The target is a PAS domain-containing protein from an unclassified Gemmatimonadota bacterium: MSIALAATGEHAIVDFERFFIYGVDLMCLAGTDARFIVVNPAFERSLGYTVAELTNRPFLDFIHPDDRDATVAEVGRLADGTPTLAFTNRYQRKDGRYVRLHWRAYPEPGTGLIYATARVDPA

The starting design is an 82-residue minibinder: DEEEEEEEREELKEYYKEYIKQFLKAIIYLILEYLKKNGSDDDDDEEDEEDFERLLRLIEKLMEIIIKLIKRLLELEEEEEQ

The predicted pose of the binder on its target:
Amino acid sequence: MSIALAATGEHAIVDFERFFIYGVDLMCLAGTDARFIVVNPAFERSLGYTVAELTNRPFLDFIHPDDRDATVAEVGRLADGTPTLAFTNRYQRKDGRYVRLHWRAYPEPGTGLIYATARVDPA
Amino acid sequence: DEEEEEEEREELKEYYKEYIKQFLKAIIYLILEYLKKNGSDDDDDEEDEEDFERLLRLIEKLMEIIIKLIKRLLELEEEEEQ
């Protein structure tokens, strides 16, 4: 909607939480301890787990065994301050099938916090 | 359909409740990581001060998100009572 008219009202301000909640891409905050901290609802549609379930276990638990070593190495690069520009791994959905995720991620310098987004391969 | 709207409202309320918890956990994570890095015997005052300021800015932004989520949750509950 028109941003010029909205700039003077509360409902007109673009809110981060609306981008996060309604986003079609997977968006998350993760730690260098290999855990999701916050995941948006797109994760539920893509993986079949609730957002609570995804944040209760290390994310390696959801990843194809053959992709785990590469994922650990990528987290290590993020912990060292190197952004992820293109990385792919397979996640097992709750129904048992695997989907491929294409990641971009940026480490928040000096904090152990990681910002990440992903796209899911088309079926 | 009034029933579909109520279900969507309840789902959204549950998301807001869960996200308030998750963003609080993000703040806790940041504090714990800061304490691991800077809480021992590191006497570099300038580096500690920069790290502490970064922590405070991040916490402030996360708190702003949490406050907005709380306001949204309360608005949805108020609409339900109407």

The site runs from a helical patch on the target (F16, E17, F20, I21), across a strand (I37 to V39) and nearby P41, E44 and V51, to a loop and its flanks (E108 to L113). The binder meets it with two helices. All structures and outcomes here are computed, not measured. Each candidate mutates the template, the best design so far, and mutations always refer to the binder.

## Candidate 1

Q: Say we introduce A26Q, Y29E and K37E. In helix 1, Y29 hydrogen-bonds to the backbone of target T32 and G112, while A26 and K37 only graze the target. Gain, loss or no change in predicted binding?

A: A large loss, with no reliable pose. Glutamate probably cannot replace a ring resting against target I37 and L113.

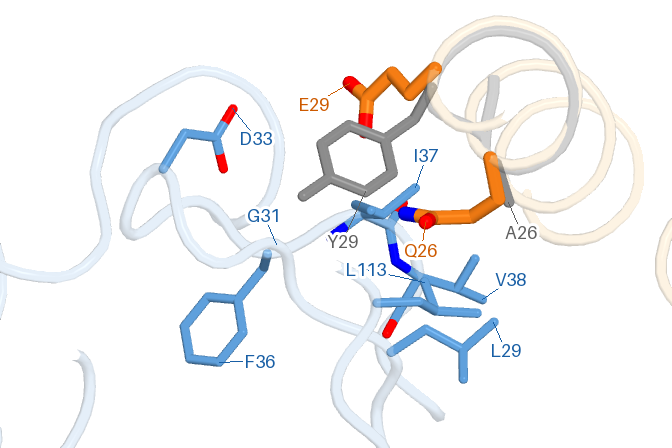
Y29E and A26Q overlaid on the template's pose near target I37 and L113, with old side chains gray, new ones orange and target residues blue. The close-ups each come from a single predicted structure, whose polar contacts are dashed; some don't hold up in repeat predictions, and the text doesn't count them.

## Candidate 2

Q: E18, E33 and R54 lie near target A52, T111 and T111, respectively. Is E18K/E33K/R54H predicted to bind better or worse?

A: Much worse. Binder K18 pairs with target E44, but binder Y15 loses its hydrogen bond there, which may outweigh the new polar contacts.

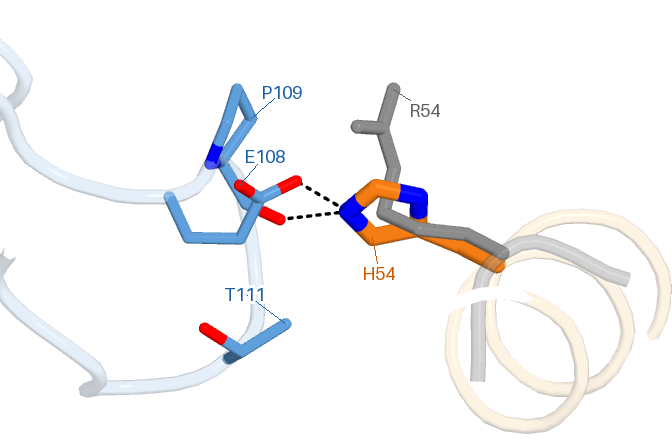
R54H beside target E108, P109 and T111.

## Candidate 3

Q: Y15 hydrogen-bonds to target E44, and helix 2's K68 and L69 touch target E17. Would you expect Y15F, K68R and L69N to help?

A: No, they should hinder engagement badly. Binder R68 gains a salt bridge, but F15, lacking a hydroxyl, leaves target E44 for I21. That lost bond is a plausible cause.

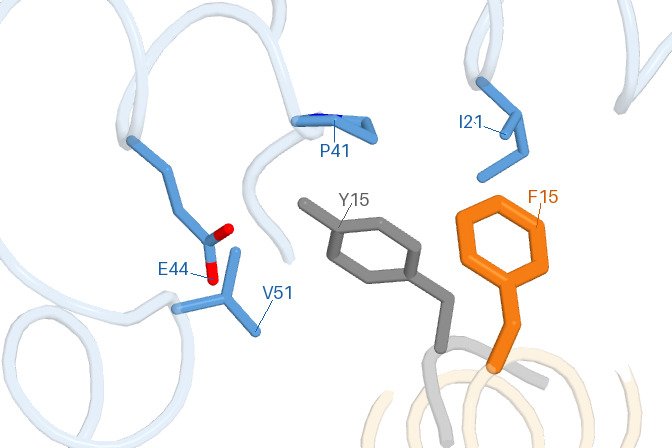
Y15F among target I21, P41 and E44.

## Candidate 4

Q: Y29 rests against target I37 and L113, R54 against T111, and L58 against E108. Would Y29Q, R54W and L58Q improve the binder?

A: Probably not; it looks far worse, and the model finds no convincing pose. Losing the tyrosine ring is again a suspect.

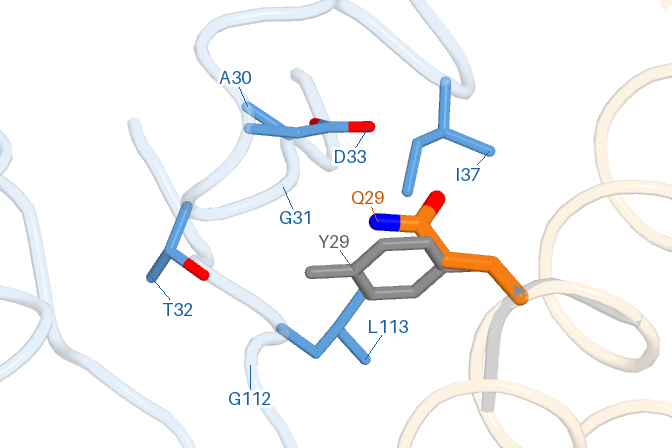
Y29Q overlaid on the template's pose near target T32, I37 and G112.

## Candidate 5

Q: E18 touches target A52, while Y29 and L30 share target L113. How would E18W, Y29L and L30F change predicted engagement?

A: They weaken it sharply, leaving the pose uncertain. Leucine is hydrophobic but cannot make tyrosine's hydrogen bonds, and phenylalanine may crowd the target loop.

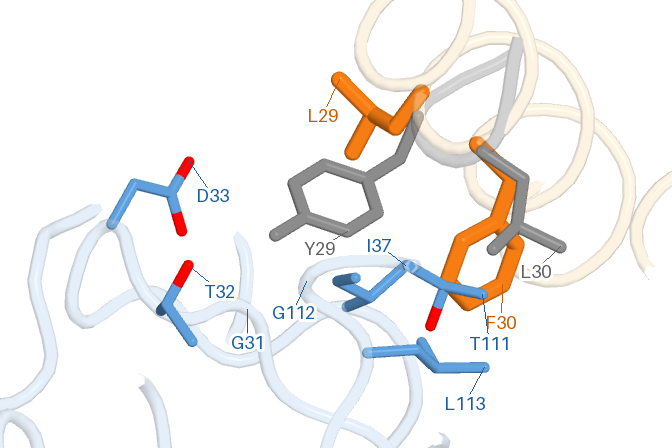
Y29L and L30F overlaid on the template's pose near target T111 and L113.

## Candidate 6

Q: Say we try F23R, L30P and R72Q. The old residues contact target V38, L113 and the acidic D15/E17 pair, respectively. Predicted gain or loss?

A: A large loss, without a dependable pose. Arginine brings charge to a greasy surface, proline disrupts helices and glutamine cannot form salt bridges, so any could be responsible.

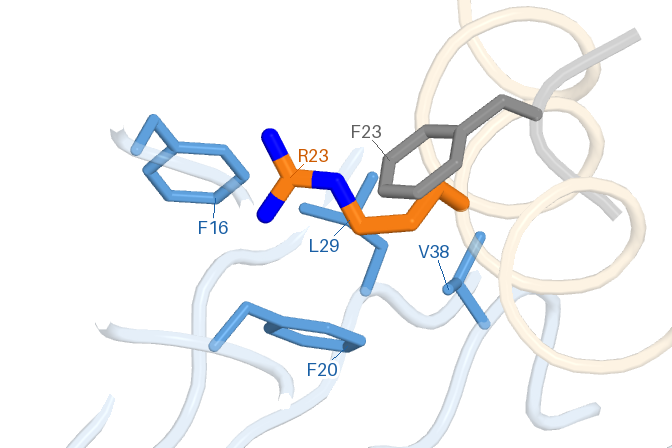
F23R overlaid on the template's pose near target F20, L29 and V38.

## Candidate 7

Q: Y19 spans target F20 and V38 to P41, R54 touches T111, and R72 pairs with D15 and E17. Is Y19M/R54I/R72W predicted to bind better or worse?

A: Far worse. Binder M19 retains only target F20, and W72 trades salt bridges for packing. Tyrosine's broad ring and its bond to the target V39 backbone are likely missed.

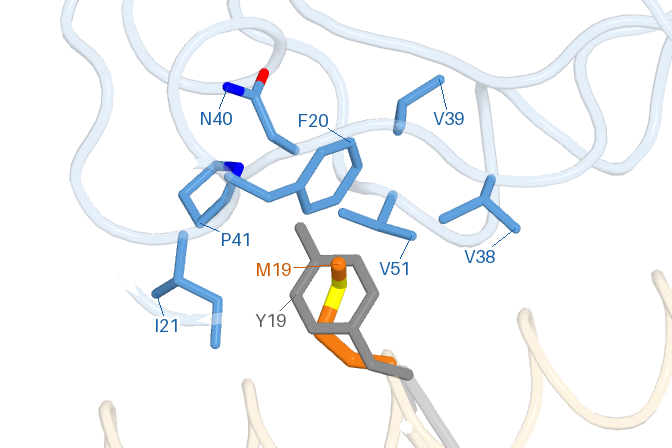
Y19M among target F20, V39 and P41.

## Candidate 8

Q: Q22 hydrogen-bonds to the backbone of target V39 and V51, F23 leans on V38, and A26 skims I37. Should Q22M, F23I and A26L help?

A: No, they are predicted to hurt considerably. Binder L26 packs more widely, but M22 loses both bonds and I23 loses steady contact. Extra grease apparently cannot compensate.

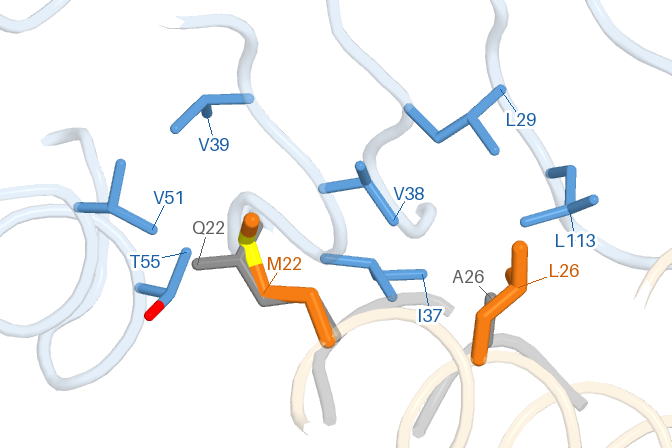
Q22M and A26L beside target I37, V38 and V51.

## Candidate 9

Q: E18, R54 and K68 touch target A52, T111 and E17, respectively. Would E18S, R54K and K68R make a better binder?

A: Probably not; it looks worse. Binder K54 and R68 form salt bridges to target E108 and E17, yet Y15 again releases target E44, perhaps the costlier change.

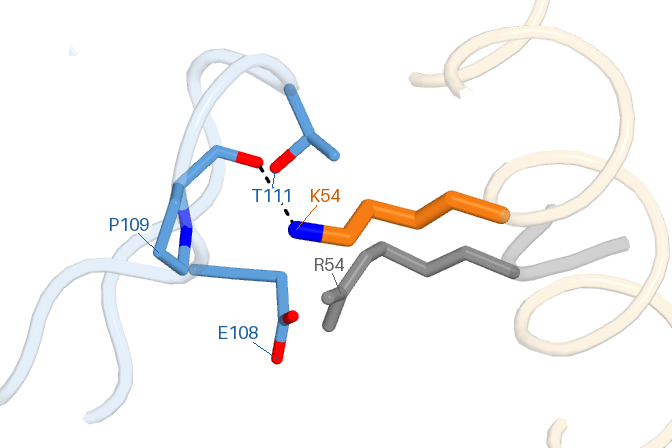
R54K beside target E108, P109 and T111.

## Candidate 10

Q: L30 sits against target T111 and L113, and K68 and L69 against E17. How would L30A, K68R and L69F change predicted engagement?

A: They strengthen it, and this becomes the template. Binder F69 reaches target I21, and F23 gains target F20. The added aromatic packing may help, as may the smaller A30 beside the loop. R68 hardly touches the target.

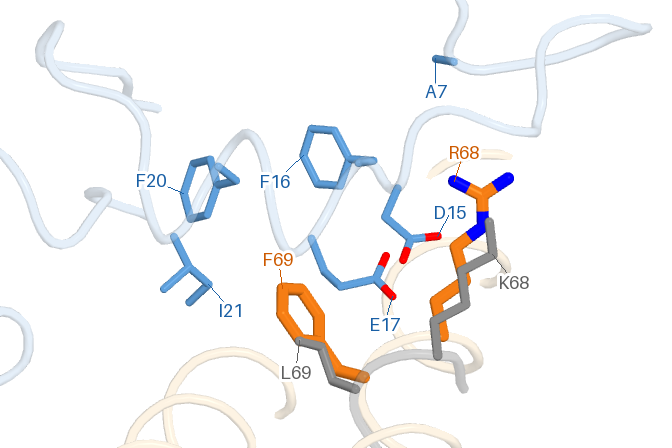
L69F and K68R near target F16, E17 and I21.

## Candidate 11

Q: Say we add Y15W, E18K and K25R. Y15 bonds to target E44, E18 touches A52, and K25 brushes I37. Predicted gain or loss?

A: A large loss. Binder R25 bonds to target N56, but W15 abandons E44 and K18 has no stable partner. Ring size seems no substitute for tyrosine's hydroxyl.

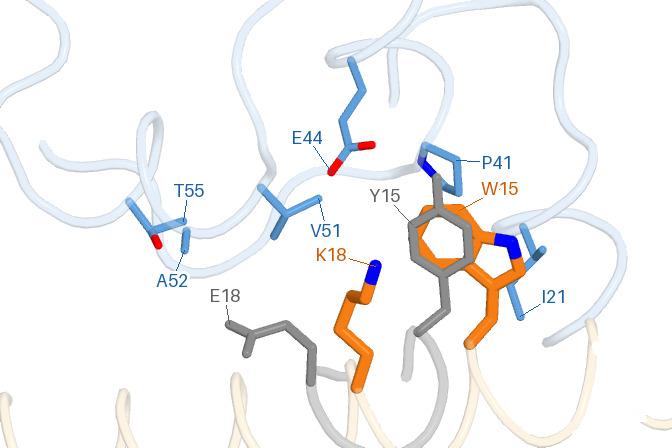
Y15W and E18K near target P41, E44 and A52.

## Candidate 12

Q: Y19 covers target F20, I21 and V38 to P41, while K61 and R68 make little or no contact. Is Y19E/K61E/R68M predicted to bind better or worse?

A: Much worse, with no trustworthy pose. Putting a carboxylate into that largely hydrophobic patch is the likeliest problem.

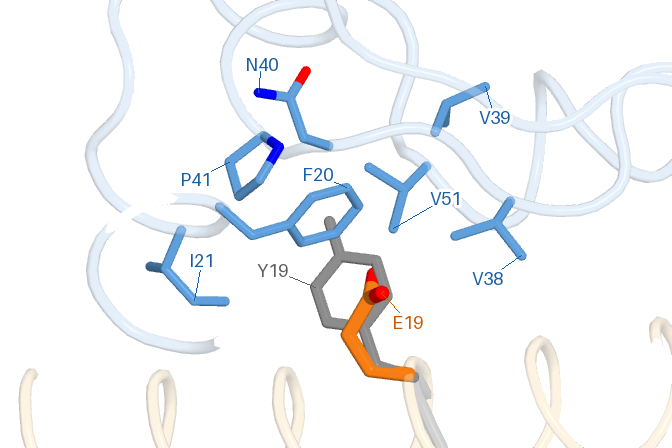
Y19E overlaid on the template's pose near target F20, V38 and P41.

## Candidate 13

Q: Y16 grazes target I21, A26 grazes the strand at I37, and K61 has no steady partner. Would you expect Y16F, A26G and K61Q to help?

A: No, they should hinder engagement substantially. Binder F16 packs against target E17 and I21, while F69 loses I21. The contacts explain little, though glycine may destabilize helix 1.

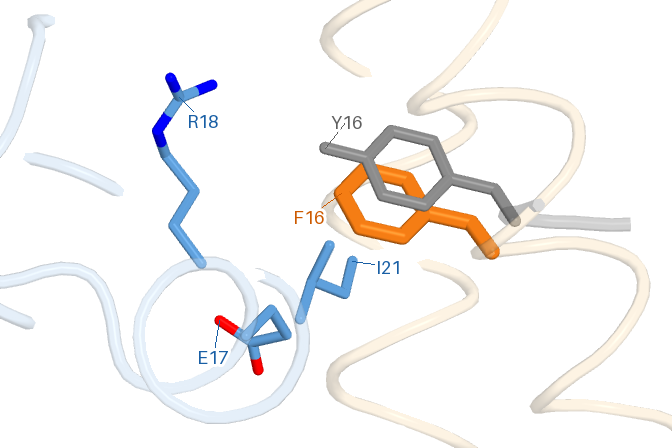
Y16F beside target E17 and I21.

## Candidate 14

Q: E14 has no steady partner, while E33 and L58 both touch target T111. Would E14R, E33F and L58T improve the binder?

A: Probably, yes, and the template now takes all three. Binder R14 forms a salt bridge with target E44, F33 covers G110 to G112, and T58 hydrogen-bonds to E108. Each plausibly contributes, and Y15 keeps its bond to target E44.

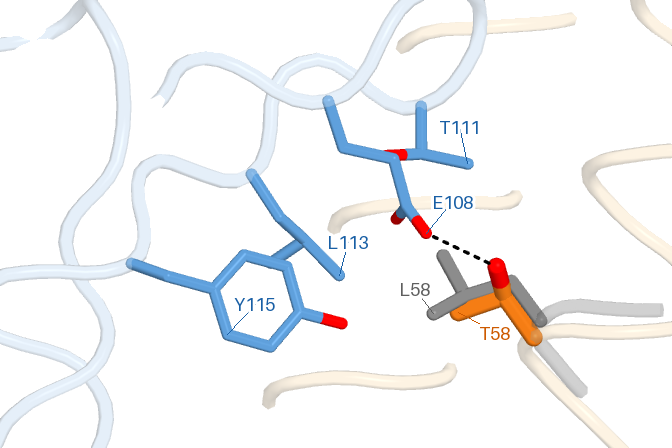
L58T beside target E108 and T111.

## Candidate 15

Q: Y15 bonds to target E44, Q22 bonds to the V39 and V51 backbone, and E64 has no lasting contact. How would Y15I, Q22M and E64A change predicted engagement?

A: They weaken it. Binder I15 loses contact, M22 packs without hydrogen bonding, and R14's salt bridge disappears. These polar links probably help position helix 1.

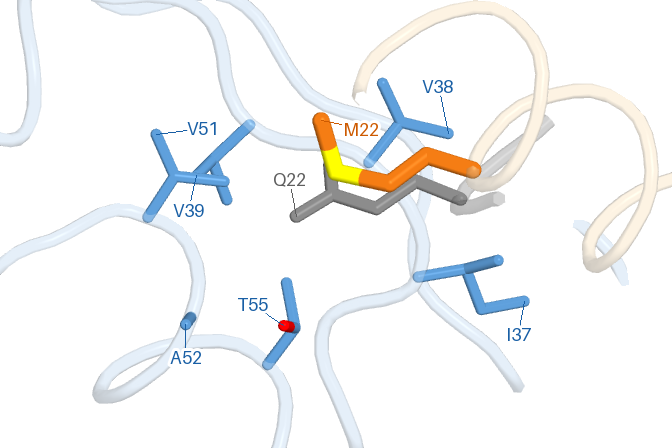
Q22M near target V38, V39 and V51.

## Candidate 16

Q: Say we make Q22D, F23L and R54I. Q22 grips the target backbone, F23 nestles among target F16, F20, L29 and V38, and R54 touches P109. Predicted gain or loss?

A: A large loss, and the pose shifts. Binder D22 bonds to target T55 instead, and L23 touches only I37 and V38. Both may be too short for their original roles.

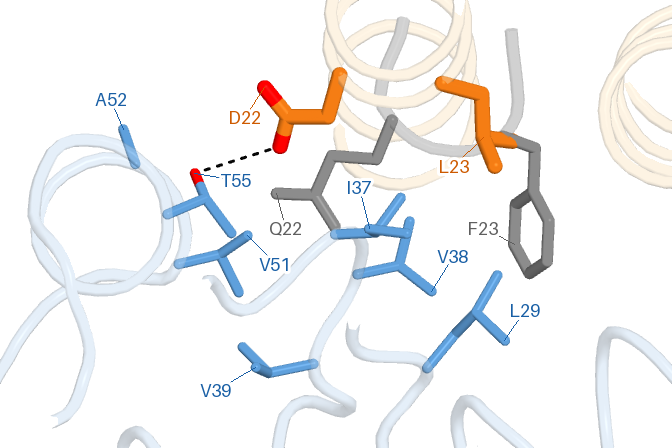
Q22D and F23L near target I37, V38 and T55.

## Candidate 17

Q: Y16 hydrogen-bonds to target E17, Y19 bonds to the V39 backbone, and L55 brushes T111. Is Y16F/Y19F/L55I predicted to bind better or worse?

A: Worse. Binder I55 packs against target T111, but both hydrogen bonds vanish and F19 loses V38 to N40. The hydroxyls likely help seat the rings.

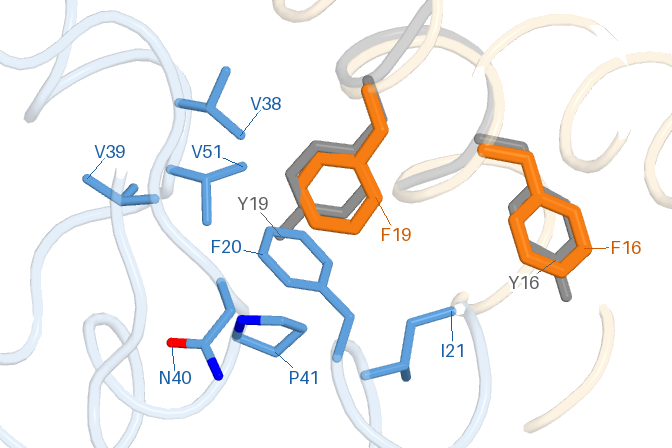
Y19F and Y16F near target F20, I21 and P41.

## What the target wants

The best design is candidate 14, carrying E14R, L30A, E33F, L58T, K68R and L69F. It is predicted to bind far better than the start, with a confidently modelled interface: DEEEEEEEREELKRYYKEYIKQFLKAIIYAILFYLKKNGSDDDDDEEDEEDFERLLRTIEKLMEIIIRFIKRLLELEEEEEQ

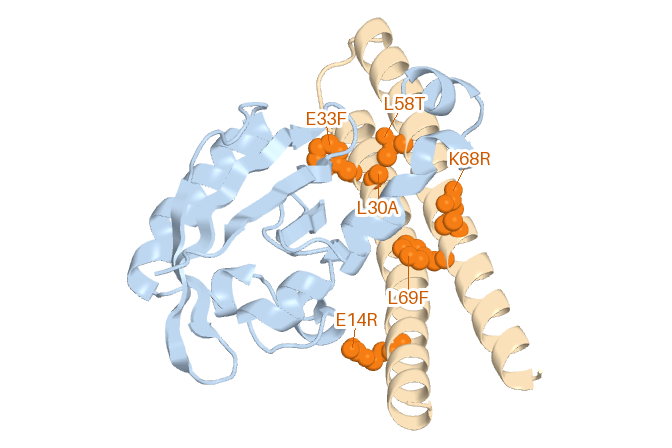
The final complex, with the target pale blue, the binder pale orange and mutated side chains as orange spheres.

Mutations came in threes, so individual credit is an inference. Still, the predictions favor a helix 1 that combines aromatic packing with hydrogen bonds: Y15 to target E44, Y19 to the V39 backbone, and Y29 to T32 and G112. Binder Q22 supplies an amide for the target backbone, and F23 fills the hydrophobic patch around target F20 and V38. Every candidate replacing one of these five fares worse.

Around that core, the predictions favor alanine at binder positions 26 and 30, phenylalanine at 33 over the target loop and at 69 against target I21, and polar partners for the target's glutamates: R14 for E44, T58 for E108 and R72 for E17.

They argue against charge at binder positions 19, 23 and 29, proline or glycine within helix 1, and giving up core hydrogen bonds for extra grease or a salt bridge elsewhere.